Interviewer: The target is an HMA domain-containing protein from Flavobacterium, possibly one domain of it, with this sequence: MKQTNPQILVFKTDITELCSNCEVAKKLNTHPLINEWSIDTEDKDNILRIVTTNIVPQQIIQLVTESGHYCSEL
The baseline is a 122-residue nanobody, numbered straight along the chain: QVQLQESGGGLVQAGGSLRLSCAASGSTSGIYRMGWYRQAPGKEREFVATILNDGSTEYADSVKGRFTISRDNAKNTVYLQMNSLKPEDTAVYYCAVFERASRYSFRSTSYWGQGTQVTVSS

Predicted starting complex, target first:
């Protein structure tokens, strides 16, 4: 609904698949400031798109890298 | 596919209490997290509280000790008990629910209520 002004962040990653024990998906789903996320694995950069309530990009980078994946802001 | 109905907002004097409710209906089986967010005039929307299916909670520092989030799993309803209200709590409060991405999809989704006004007068 367009009553919100969501903050959208995009990142280059090396995430090419999700597995049943994948910590990155669990962390993305449970972080209170992450409203929505998607990864475009057809893009060569595996673009992670985050719709957020006021998170700084470094928090996303830390979350993804702690899960064992490369992440840099675009 | 998820509809949210918020209630409980209004005008209250500083030091007072309000209880917000948000009932989720429709295709609710994928909901794993529910929460409250708020937006004051001229400010960006901010996180207030969330609760997961396992009952674990998280709060913004500005409301810890004063606000309590809870849920009724049978009713798919989340509540926000707001005590010791301050003028700085004045905002439109939004209920949000978050649907889990499949373990085989690269996506998650959120649904948002229309908001309920809370006004705390001094």
What is this target, and where does the binder sit on it?

Designer: HMA stands for heavy-metal-associated, a family of small domains that often bind metal ions. The site joins the end of a target helix (L28 to T30), the loop after it (H31 to I34), the strand N35 to I39, and the loop T16 to S20. On the binder, CDR1 residues Y32 and R33 meet the helix end and the loop after it, while CDR3 lies along the strand. All of this, structures and effects on binding alike, is a structure prediction model's reasonable guess, not a measurement.

Interviewer: Is E58L with S110T an upgrade?

Designer: In the baseline, binder E58 in CDR2 packs against target P32. S110, late in CDR3, touches N35 and E36 and hydrogen-bonds to E36 through both its backbone and its side chain. The prediction says no, a downgrade. The model no longer settles on a clear placement for the binder. Threonine keeps the hydroxyl but is bulkier, so crowding at 110 is possible, though E58L could equally be responsible. The baseline stays.

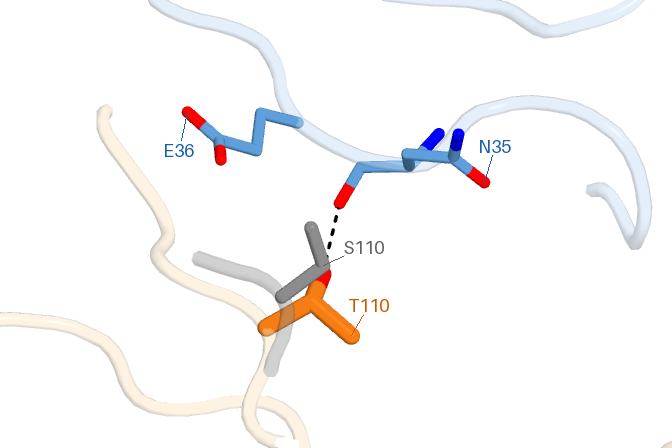
S110T in close-up, with the old side chain in gray, the new one in orange, and target residues N35 and E36 in blue. These views use one predicted model apiece and draw its polar contacts as dashes; the description keeps to bonds found in a majority of the models.

Interviewer: Would you keep the F98L, R100L and T109R variant or drop it?

Designer: All three positions are in CDR3. F98 packs on target N35, R100 only grazes N29, and T109 skims N35 and E36. Keep it; predicted binding improves. L98 and L100 now both pack on N29, and R109 stays at the fringe of E36. Binder Y32 and L52 also gain contact with T30, although Y32 gives up its hydrogen bond to the backbone of N29. The likely gain is extra nonpolar packing at the helix end, but the three mutations can't be separated. This candidate becomes the baseline.

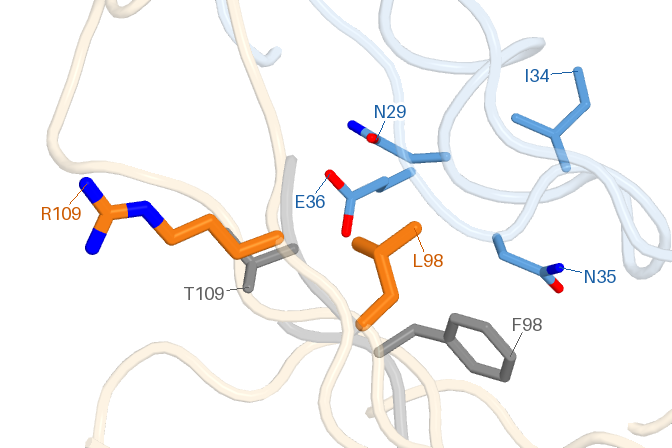
F98L and T109R in close-up, with target residues N29, I34, N35 and E36.

Interviewer: I'm planning to introduce R107L and S110V. What happens to binding?

Designer: R107 packs on target S38, and S110 still holds E36 with its two hydrogen bonds while touching N35. Binding is predicted to decrease, and by a lot: the modelled complex loses its definition. Valine has no hydroxyl, so the side-chain bond to E36 can't form, which probably hurts. R107L may contribute too. The baseline is unchanged.

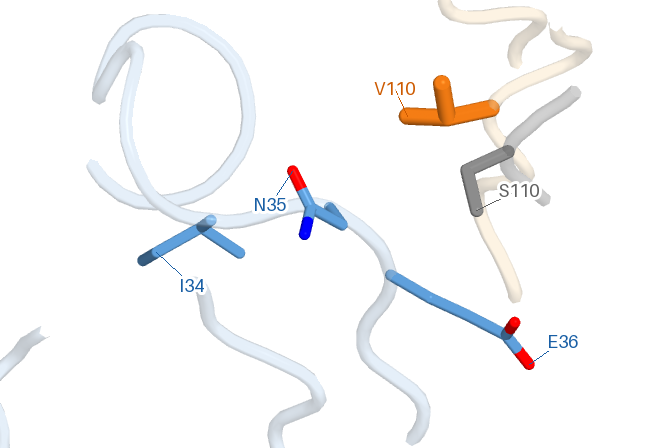
S110V in close-up, with target residues I34, N35 and E36.

Interviewer: Is binding gained or reduced with Y32D, R33G, L52I and Y104W together?

Designer: Y32 packs on target N29 and T30, and L52 on T30. R33's side chain hydrogen-bonds to the backbone of N29, H31 and I34, and Y104 packs on C19. Reduced, and heavily, by the model's estimate, with no dependable placement left. Glycine has no side chain to replace R33's hydrogen bonds, a plausible main loss, though four changes at once leave the blame shared. This candidate is not carried forward.

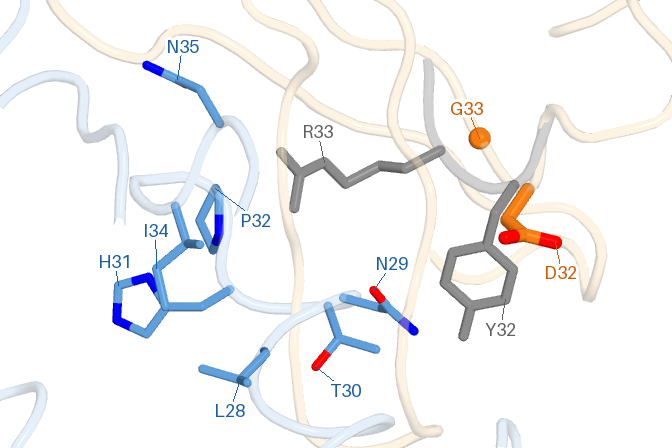
Y32D and R33G laid onto the baseline's pose, with target residues L28, N29, T30, H31, P32, I34 and N35.

Interviewer: Would it be possible for you to tell me how binding shifts, if at all, with the R33W and S108F variant?

Designer: R33 makes those same three backbone contacts. S108, in CDR3, pairs backbone to backbone with target W37, and its side chain adds hydrogen bonds to W37 and packs on it. The predicted shift is sharply downward, and the model can't place the binder convincingly. Phenylalanine can't make the serine's side-chain hydrogen bonds, which may explain part of it, but R33W changes an equally busy position. The baseline holds.

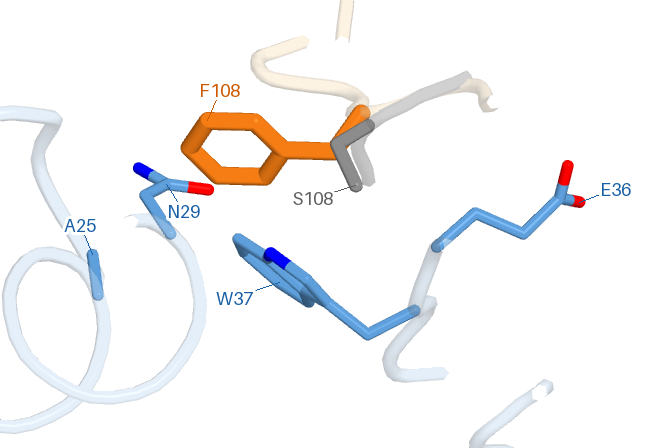
S108F laid onto the baseline's pose, with target residues A25, N29, E36 and W37.

Interviewer: Hey, E58L, L98Y and Y104D: good idea or bad idea for binding?

Designer: E58 rests on target P32, L98 on N29 and Y104 on C19. Bad idea; binding is predicted to drop a long way, and the docked arrangement becomes uncertain. Aspartate swaps Y104's ring for a small charged group, a poor substitute for packing on C19. Still, the larger tyrosine at 98 or the leucine at 58 could matter as much. The baseline remains.

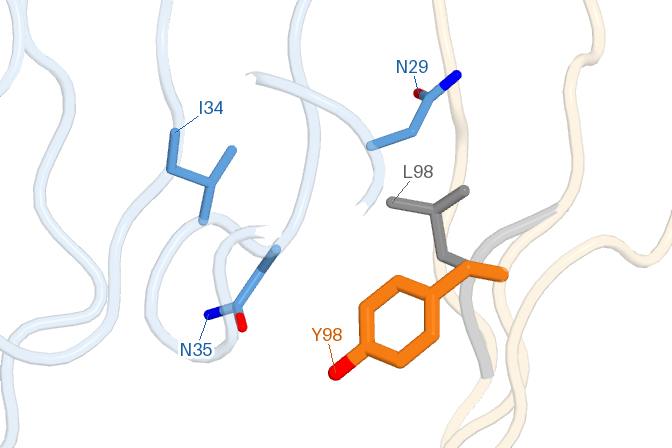
L98Y in close-up, with target residues N29, I34 and N35.

Interviewer: Is M34S with E58K, L100R and F106G an upgrade?

Designer: M34 has no steady contact with the target, E58 packs on P32, and L100 packs on N29. F106 does far more: its ring packs on T16, E17, L18, I39 and T41, and its backbone pairs with that of I39. No, the model calls it a severe downgrade, without a trustworthy pose. Glycine removes the whole ring, so losing that packing is the likeliest harm, although the other three changes aren't cleared. We stay with the baseline.

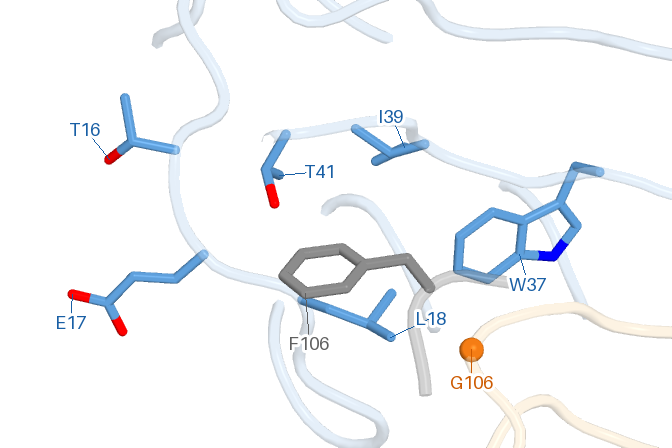
F106G in close-up, with target residues T16, E17, L18, W37, I39 and T41.

Interviewer: Would you keep the Y32L and R109T variant or drop it?

Designer: Y32 packs on target N29 and T30, while R109 only brushes E36. Drop it; predicted binding suffers badly, and the model loses its grip on the complex. Leucine is nonpolar but lacks tyrosine's aromatic ring, which may count here. R109T merely restores the starting residue, so these modest contacts don't fully explain so large a fall. The baseline is kept.

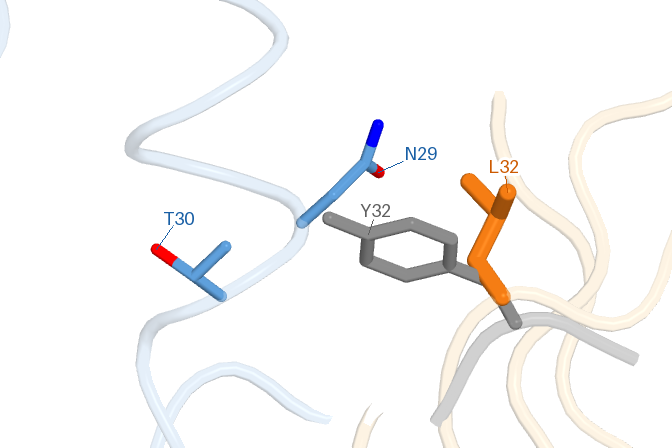
Y32L in close-up, with target residues N29 and T30.

Interviewer: I'm planning to introduce R33Y, L100T and R103H. What happens to binding?

Designer: R33 hydrogen-bonds to the backbone of target N29, H31 and I34, L100 packs on N29, and R103 barely reaches S20. Binding decreases steeply in the prediction, with no settled pose. Tyrosine lacks arginine's positive charge and has fewer hydrogen-bonding groups, so it probably can't cover all three contacts. L100T also trims nonpolar surface, so the cause isn't isolated. The baseline doesn't move.

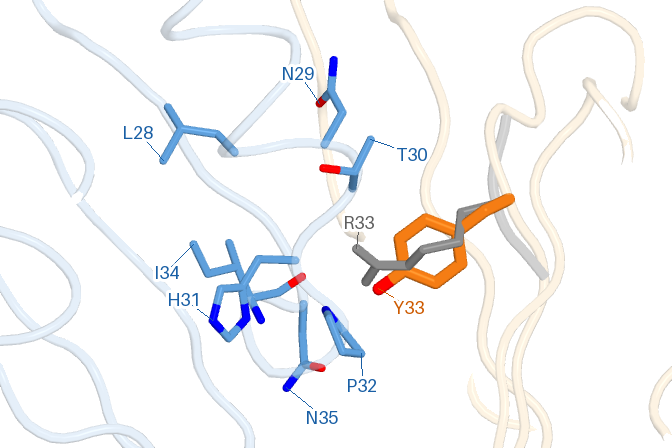
R33Y laid onto the baseline's pose, with target residues L28, N29, T30, H31, P32, I34 and N35.

Interviewer: Is binding gained or reduced with E58V, L98N and F106Y?

Designer: E58 packs on target P32, L98 on N29, and F106 on the cluster from T16 to L18 plus I39 and T41. Reduced, by a large predicted margin, and the model offers no firm placement. Tyrosine at 106 at least keeps an aromatic ring. Asparagine at 98 replaces a nonpolar side chain with a polar one, so it is a reasonable suspect, but no more than that. The baseline stands.

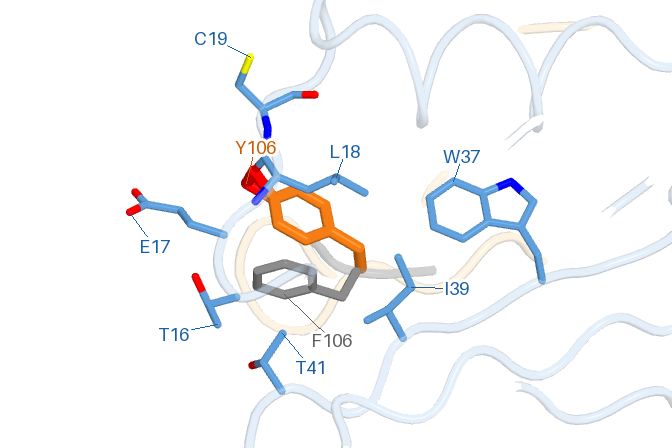
F106Y in close-up, with target residues T16, E17, L18, C19, W37, I39 and T41.

Interviewer: Would it be possible for you to tell me how binding shifts, if at all, with the Y32M and L98M variant?

Designer: Y32 packs on target N29 and T30, and L98 on N29. It shifts downward in the prediction, though less drastically than in the last several candidates. This time the contacts can be read. M32 and M98 both still pack on N29, but position 32 no longer reaches T30, L100 lets go of N29, and S108 loses a hydrogen bond to W37. Methionine is flexible and not aromatic, so it may hold this patch less firmly. The baseline survives.

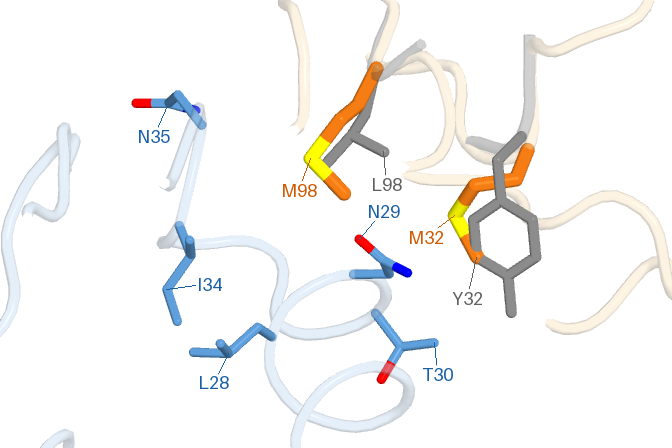
Y32M and L98M in close-up, with target residues L28, N29, T30, I34 and N35.

Interviewer: Hey, Y104S and S105P: good idea or bad idea for binding?

Designer: Y104 packs on target C19, and its neighbour S105 hardly meets W37. Good idea; affinity is predicted to rise. S104 makes no lasting contact, but P105 takes over, packing on L18 and C19. Elsewhere, framework residue E44 picks up N54. Proline's nonpolar ring suits L18 and C19 better than a polar serine would, which likely helps. The pair was changed together, and together it becomes the new baseline.

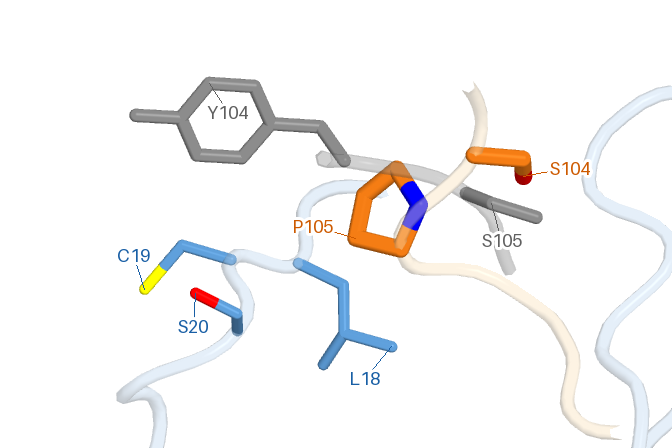
Y104S and S105P in close-up, with target residues L18, C19 and S20.

Interviewer: Is T50V with L98I, F106S and S110E an upgrade?

Designer: T50 packs on target P32 and L98 on N29. F106 fills its cluster around L18 and I39, and S110 hydrogen-bonds to E36 while touching N35. No, a steep downgrade by prediction, with the pose no longer defined. Serine is small and polar, so it can't replace the phenylalanine ring's packing. That is one likely cause among four mutations. The baseline is untouched.

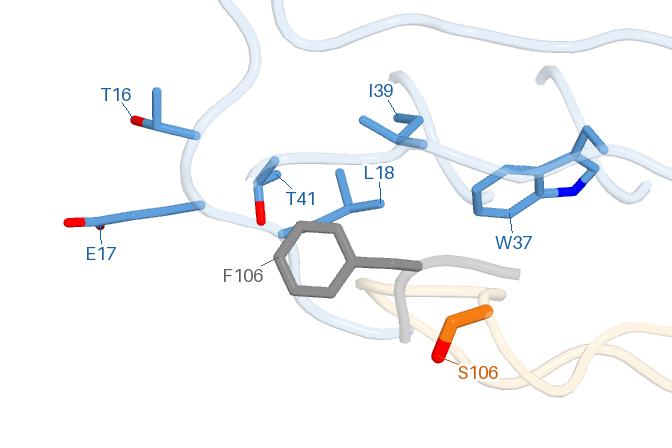
F106S laid onto the baseline's pose, with target residues T16, E17, L18, W37, I39 and T41.

Interviewer: Would you keep the E58M and F106Y variant or drop it?

Designer: E58 sits on target P32, and F106 packs on T16, E17, L18, I39 and T41 with its backbone paired to I39. Either way; predicted binding doesn't really shift. M58 still packs on P32. Y106 keeps E17, L18, T41 and the backbone pairing, but gives up packing on T16 and I39. Both replacements keep the broad character of the contact, which probably explains the tie. With no gain, the baseline stays as it was.

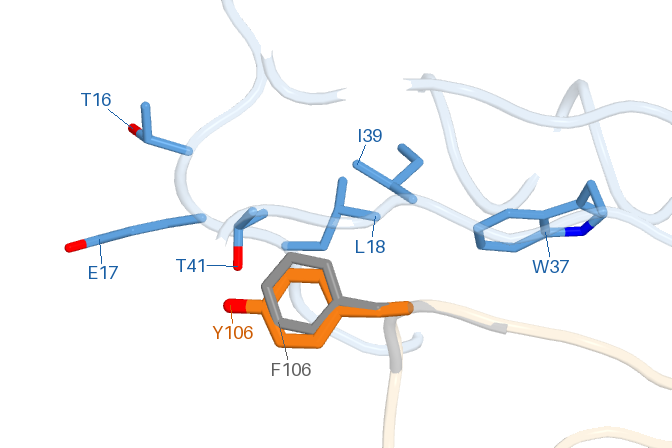
F106Y in close-up, beside target residues T16, E17, L18, W37, I39 and T41.

Interviewer: I'm planning to introduce E58M and F106Y again, now with A101P and R103E. What happens to binding?

Designer: E58 and F106 start from the same contacts as before, while A101 and R103 have no steady contact with the target. Binding is predicted to increase. M58 packs on P32, and Y106 now adds a side-chain hydrogen bond to the backbone of L18, while T50 loses P32. P101 and E103 still touch nothing steadily. Since E58M and F106Y alone made no real difference, the gain seems to depend on adding A101P and R103E, but the contacts don't show how. All four mutations enter the new baseline.

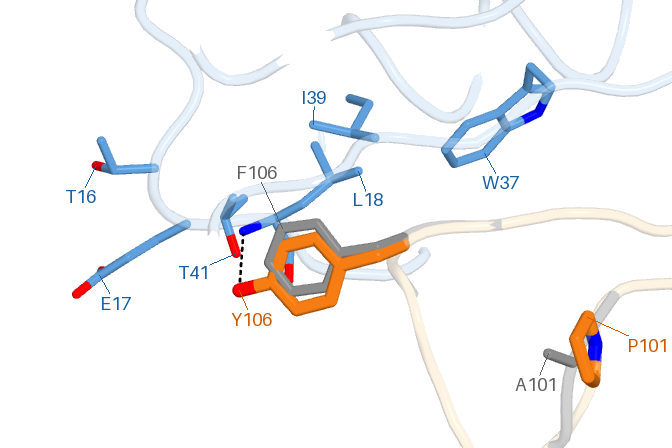
A101P and F106Y in close-up, with target residues T16, E17, L18, W37, I39 and T41.

Interviewer: Is binding gained or reduced with P105G, Y106D and S110E?

Designer: P105 packs on target L18 and C19. Y106 packs on E17, L18 and T41, bonds to the backbone of L18 and pairs with I39. S110 packs on E36 and hydrogen-bonds to it. Reduced, very strongly in the model's view, and the complex loses a reliable pose. Glutamate at 110 would put a negative charge beside E36, also negative, so repulsion is likely, though the other two mutations also remove useful groups. The baseline is kept.

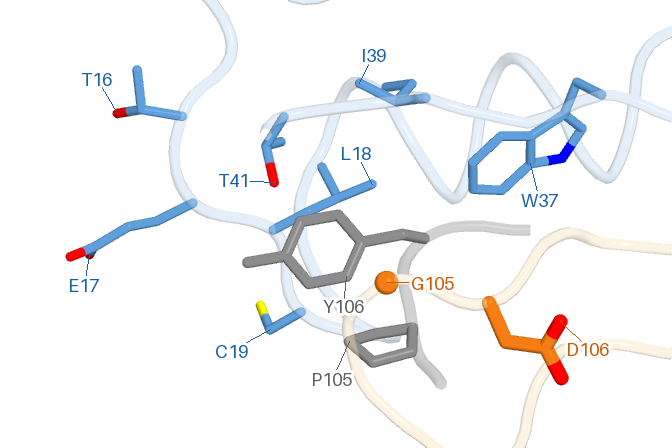
P105G and Y106D laid onto the baseline's pose, with target residues T16, E17, L18, C19, W37, I39 and T41.

Interviewer: So which design ends up on top?

Designer: The one carrying E58M, F98L, R100L, A101P, R103E, Y104S, S105P, F106Y and T109R. It is predicted to bind far better than the starting design, with a confident modelled interface. Whether it binds in reality is unknown. Its sequence is: QVQLQESGGGLVQAGGSLRLSCAASGSTSGIYRMGWYRQAPGKEREFVATILNDGSTMYADSVKGRFTISRDNAKNTVYLQMNSLKPEDTAVYYCAVLELPSESPYRSRSYWGQGTQVTVSS

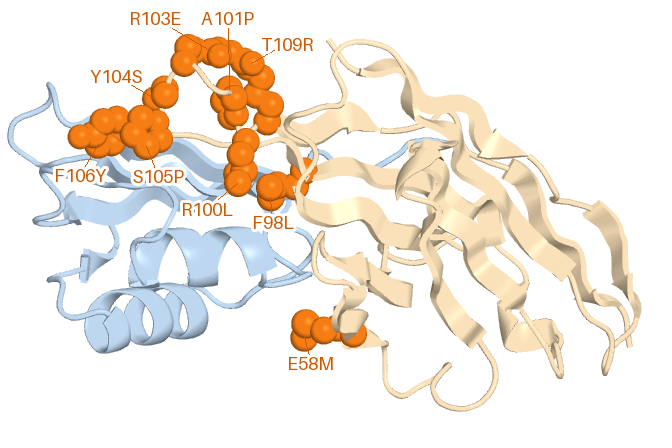
The whole final complex, with the target in pale blue, the binder in pale orange, and side chains that differ from the start as orange spheres.

Interviewer: What does this target want from a binder?

Designer: The predictions favor arginine at 33, whose side chain reaches the backbone of target N29, H31 and I34; glycine, tryptophan and tyrosine there all came with large losses. They favor tyrosine at 32 and leucines at 98 and 100 around N29 and T30. Along the target strand, they favor serines at 108 and 110, small and able to hydrogen-bond to W37 and E36.

Position 106 wants an aromatic ring near L18: phenylalanine and tyrosine look interchangeable in one direct comparison, while glycine, serine and aspartate all appear in failing candidates. Proline at 105 suits L18 and C19. At 58, glutamate or methionine can sit on P32.

What to avoid is bulk or negative charge at 110, loss of the ring at 106, and trading away R33. Most of these mutations were tested in groups, so each lesson is a strong hint rather than proof about a single residue.